Changes to a nanobody against a bacterial PIN domain-containing protein

Target, a bacterial PIN domain-containing protein: MKAFFDSSGLAKRYIEEPGSSRVQEILEEATSLGLSAICIPEIVSALCRRKREGSISHQQYQEAKASLLNEAADSFVVNLTQEILLGTIALLEKSILRAMDAIPIACAMEWNADLFVSSDEKQLLAAKKAGLKITQV

Starting nanobody and first template, numbered sequentially along the chain: QVQLQESGGGLVQPGGSLRLSCAASGDISRFYRMGWYRQSPGKQRELVATIYGDGAAAHVYSVKGRFTISRENAKNAWYLQMNSLKPEDTGVYYCHAKRRRGDDSWGQGTQVTVSS

Every structure and outcome here is computed by comparing predicted complexes, and none is measured.

1. With A58→I and R101→H in place, the binder is predicted to underperform the template. In CDR2, I58 keeps the contact with target L86 and adds target A90. In CDR3, R101 forms a salt bridge with target D114, which histidine only grazes. Losing that charge pair may outweigh the extra packing. Neither change is kept.

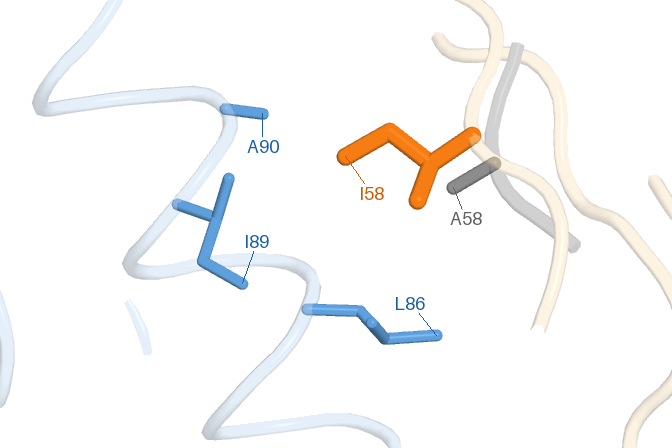
A58→I beside target L86, I89 and A90, with the old side chain gray, the new one orange and target residues blue. Dashes in these pictures mark polar contacts in a single prediction; a bond that most other predictions lack is treated as absent in the text.

2. Introduce A58→I and R100→L and what you get is a decline in predicted binding. I58 again reaches target A90. In CDR3, L100 trades arginine's glancing contacts for packing against target M109 and G131 and a backbone hydrogen bond to target N112. Other hydrogen bonds appear, but binder R101 loses its salt bridge, a possible cost shared with mutant 1. The template stands.

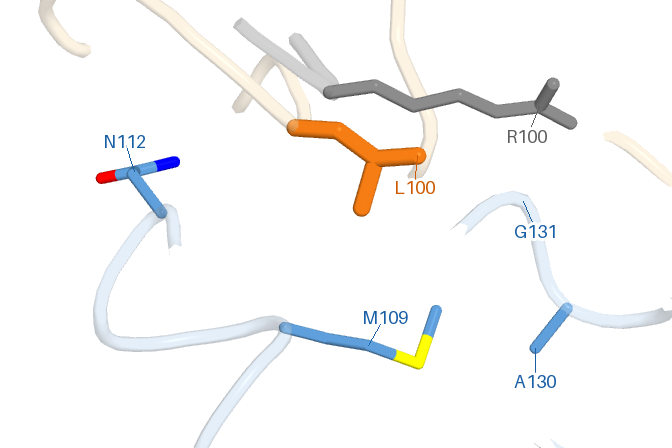
R100→L with target M109, N112, A130 and G131.

3. Swap in D54→F and R101→H and the nanobody ends up a weaker binder in the model. CDR2 position 54 gives up a salt bridge with target K94 and lays its new ring against target A90, L91, M109 and A130. H101 only skims target N112 and D114. The nonpolar contact perhaps cannot repay the lost charge pairs, and both changes are dropped.

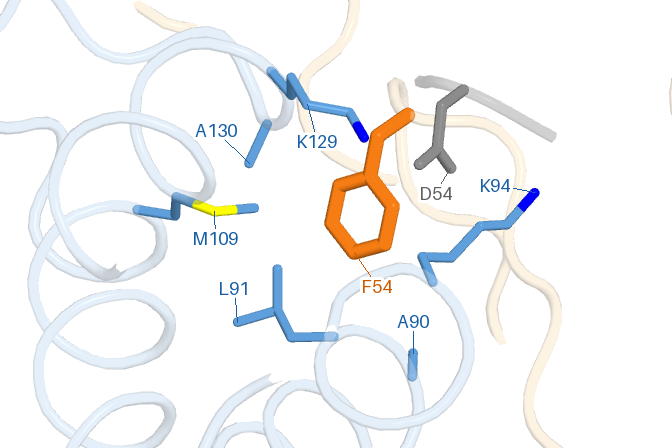
D54→F near target A90, L91, K94, M109 and A130, with the old binder laid onto the new pose.

4. On this prediction, Y52→M, K98→T and R101→K would make binding far weaker. In the template, Y52 in CDR2 and K98 in CDR3 hydrogen-bond to the target backbone at G87 and E110, respectively, while R101 pairs with target D114. The mutant cannot be placed reliably, so no new contacts show which change matters most. The template is unchanged.

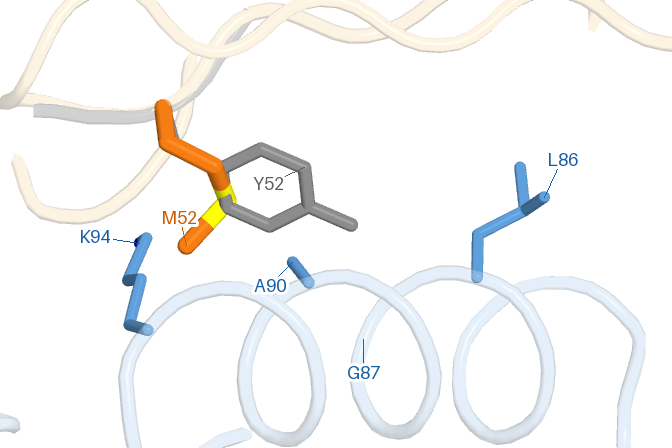
Y52→M laid onto the template's pose, near target L86, G87, A90 and K94.

5. What D54→F, A56→V and A58→I produce is tighter predicted binding. F54 replaces the salt bridge with packing against target A90, L91, K94 and A130, plus a backbone hydrogen bond to K94. V56 reaches target A90 and E93, where alanine has no lasting contact, and I58 spreads from target L86 onto I89 and A90. Binder Y37 loses its hydrogen bond to target E83. The larger CDR2 side chains seem to cover a mostly nonpolar helical surface together, though none can be credited alone. This mutant becomes the template.

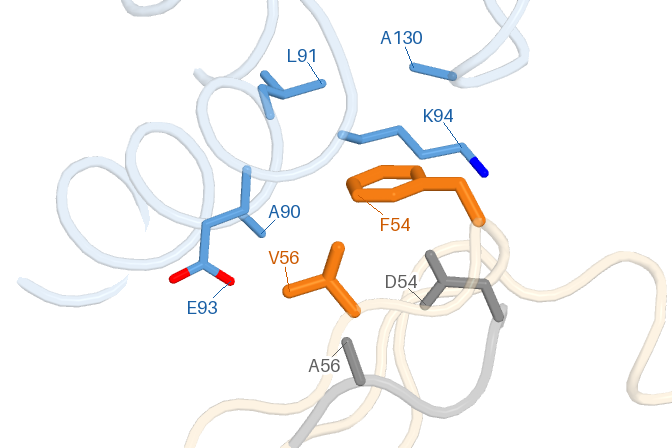
D54→F and A56→V with target A90, L91, E93, K94 and A130.

6. Mutant Y32→G with G102→I; predicted target binding is greatly diminished. In CDR1, Y32 rests against target M109, and glycine leaves no side chain to do so. I102 in CDR3 only brushes target N112, like the glycine before it, while binder K98 loses its hydrogen bond to that residue. The missing ring is a plausible cause, though either change could also alter loop flexibility. Mutant 5 remains the template.

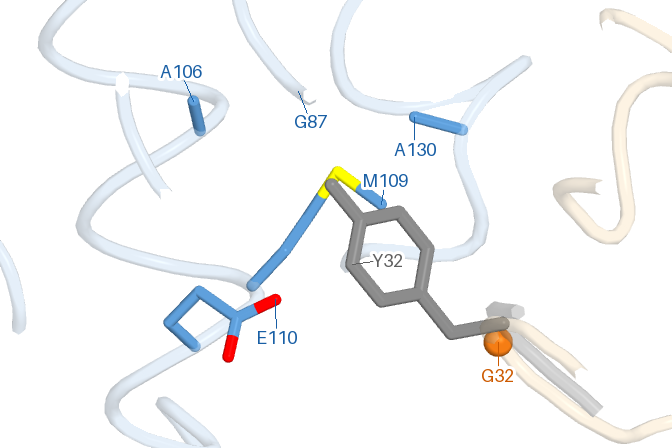
Y32→G with target G87, A106, M109, E110 and A130.

7. With K98→Y and R100→Y in place, the binder is expected to underperform the template. Y100 extends arginine's packing on target M109 and G131 to N112, A113 and L132. Y98 hydrogen-bonds to the backbone of target M109 but gives up lysine's contacts with target E110 and N112. Broader packing apparently does not make up for removing a positive side chain beside that glutamate. Neither change carries forward.

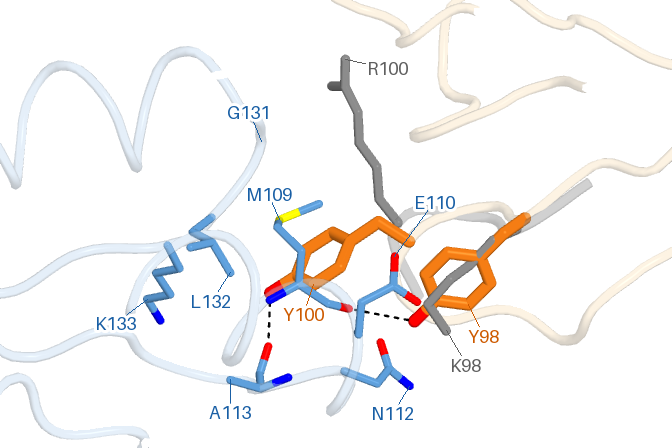
K98→Y and R100→Y with target M109, E110, N112, A113, G131 and L132.

8. Introduce Y32→M, F54→D and R101→F and what you get is a steep decline in computed binding. The changes remove the rings resting on target M109 and around target A90, along with the charge paired with target D114. Any of these losses could contribute, but the model finds no dependable arrangement to examine. The template stays.

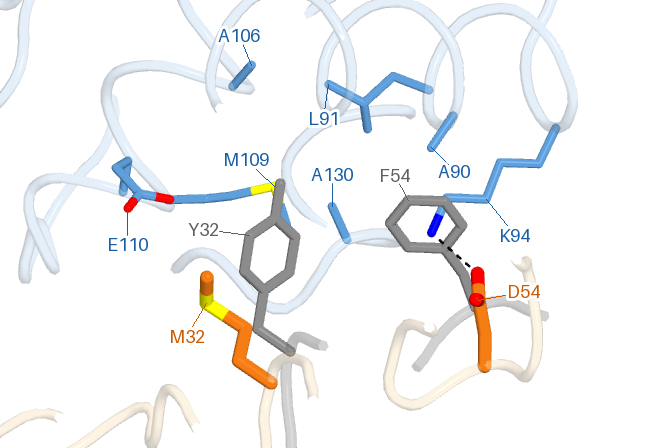
F54→D and Y32→M with target A90, L91, K94, M109 and E110.

9. Swap in G53→N and R100→L and the nanobody ends up a stronger predicted binder. In CDR2, G53 has no consistent contact, whereas the N53 amide offers a hydrogen bond to the backbone of target A130. L100 sits more loosely against target M109 and G131 than arginine does, and binder V56 gains contact with target K94. The new hydrogen bond is a reasonable explanation, although N53 is not tested alone. Both changes enter the template.

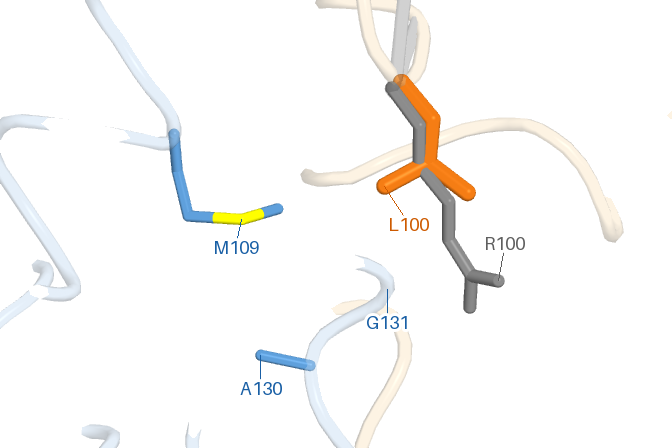
R100→L with target M109, A130 and G131.

10. On this prediction, N53→Y and R101→Y would make binding much weaker. In the current template, both original residues hydrogen-bond to the target backbone, N53 at A130 and R101 now at G131. Bulky rings may be unable to reproduce that geometry, but the mutant's placement is too uncertain to tell. Mutant 9 remains the template.

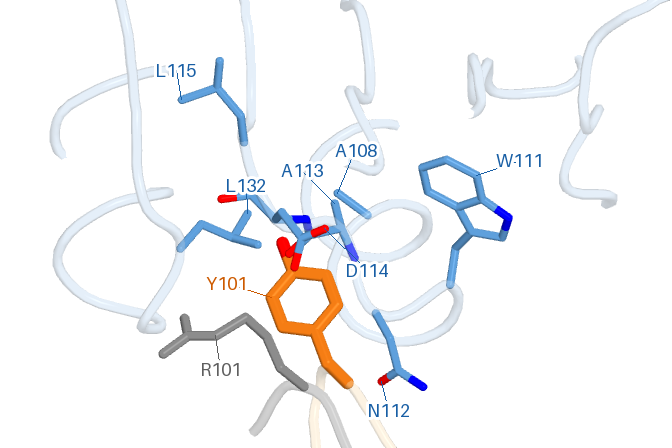
R101→Y laid onto the template's pose, near target W111, N112, A113, D114 and L132.

11. What Y32→L, N53→D and D103→Y produce is far weaker modelled binding. Leucine removes the ring on target M109, and aspartate, unlike asparagine, cannot donate a side-chain hydrogen bond to the backbone of target A130. D103 in CDR3 has no regular contact to lose. With no trustworthy structure for the mutant, the cause stays open. All three changes are discarded.

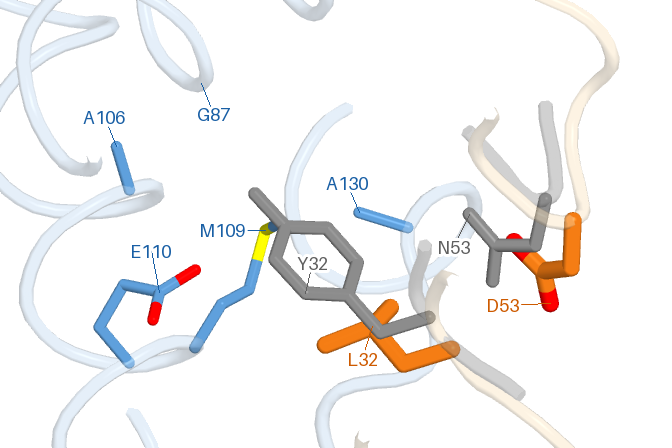
Y32→L and N53→D with target G87, A106, M109, E110 and A130.

12. Mutant F54→D, I58→A and R101→F; predicted target binding is sharply diminished. The two reversions remove much of the nonpolar bulk covering target L86, I89, A90 and L91, and a phenylalanine side chain cannot replace arginine's hydrogen bond to target G131. This fits the reading of mutant 5, though no reliable complex emerges to confirm it. The template holds.

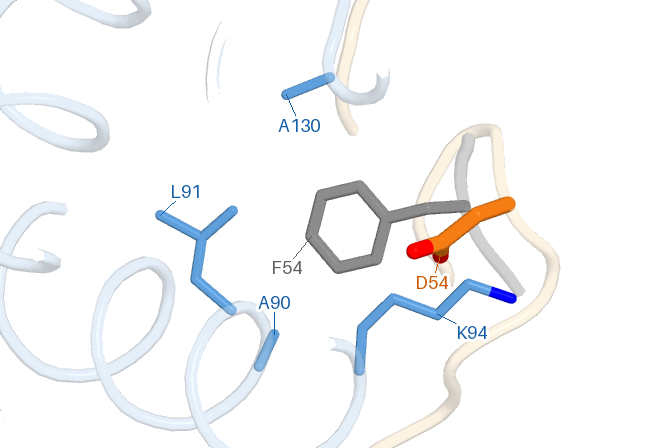
F54→D laid onto the template's pose, near target A90, L91, K94 and A130.

13. With R101→H and D104→H in place, the binder roughly matches the template in the prediction. Position 101 moves its hydrogen bond from the backbone of target G131 to that of A113. H104 in CDR3 just reaches target E110, where aspartate has no stable contact. Histidine may be tolerated at 101 here because, unlike in mutants 1 and 3, it displaces no salt bridge. The template is retained.

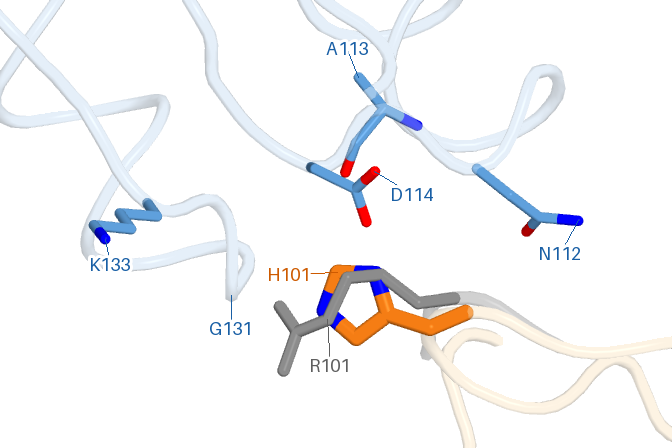
R101→H with target N112, A113, D114, G131 and K133.

14. Introduce R99→I and D104→H and what you get is an improvement in predicted binding. CDR3 position 99 only grazes target N112 before and after, H104 makes faint contact with target E110, and binder V56 loses its packing on target K94. These contacts do not explain the gain. This mutant becomes the template.

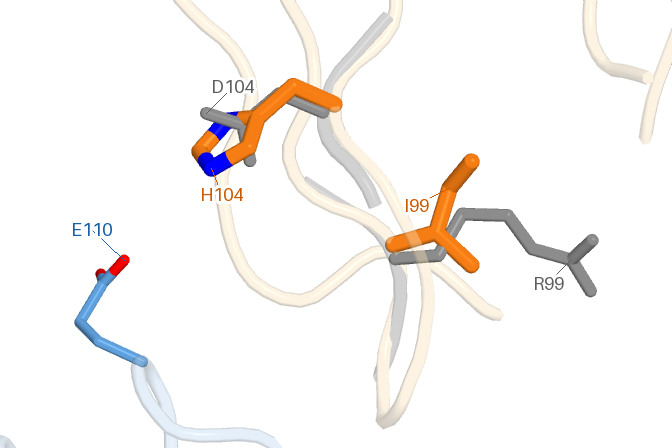
R99→I and D104→H with target E110.

15. Swap in Y32→H, R33→Y and V56→I and the nanobody ends up a far weaker binder in the model. H32 still lies against target M109, and I56 adds target K94 to valine's contacts with A90 and E93. In CDR1, Y33 replaces the salt bridge to target E110 with a hydrogen bond and packing. The lost charge pair may be responsible, as may the smaller ring at binder position 32. None of the changes is kept.

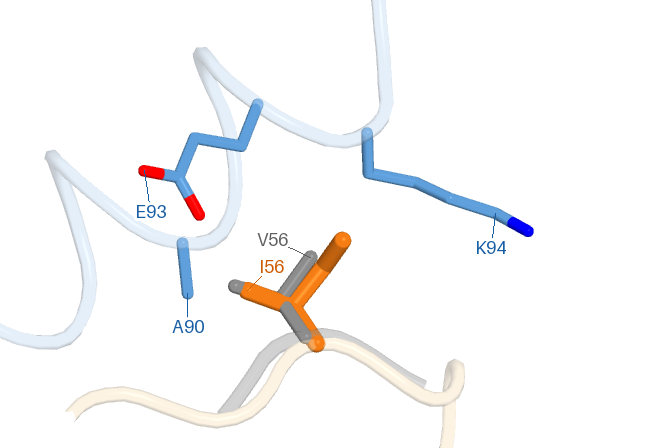
V56→I with target A90, E93 and K94.

The best design overall is mutant 14, predicted to bind far better than the start and with a confidently modelled interface. It carries G53→N, D54→F, A56→V, A58→I, R99→I, R100→L and D104→H.

Final sequence: QVQLQESGGGLVQPGGSLRLSCAASGDISRFYRMGWYRQSPGKQRELVATIYNFGVAIHVYSVKGRFTISRENAKNAWYLQMNSLKPEDTGVYYCHAKILRGDHSWGQGTQVTVSS

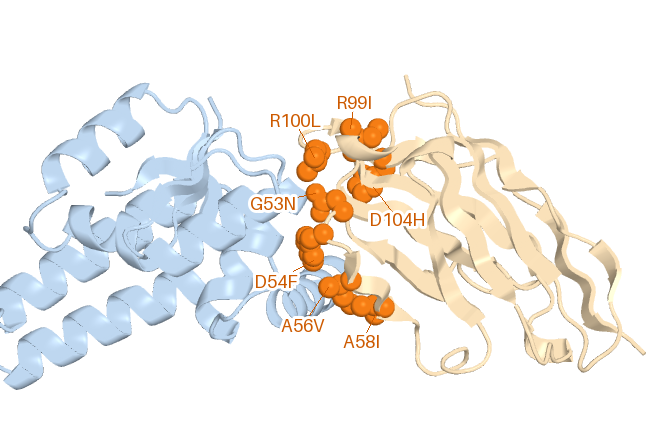
The whole final complex, with the target pale blue, the binder pale orange and side chains that differ from the start as orange spheres.

Against this target, the predictions favor a largely nonpolar CDR2 face, with F54, V56 and I58 together covering the target helix from L86 to K94. Beside them, binder Y52 and N53 supply hydrogen bonds to the target backbone at G87 and A130. The predictions also favor keeping binder Y32 against target M109 and the positive R33 and K98 beside target E110. Binder position 101 seems to suit arginine, with histidine tolerated in one late mutant. I99, L100 and H104 belong to improved designs, but their own roles are unclear.

The changes to avoid are returning aspartate to binder position 54, replacing Y32 or N53, removing the charge at 33 or 98, and putting phenylalanine or tyrosine at 101. Each warning rests on mutants with several changes at once. Extra packing is no guarantee either, since several mutants that gain it while losing a salt bridge are predicted to bind more weakly.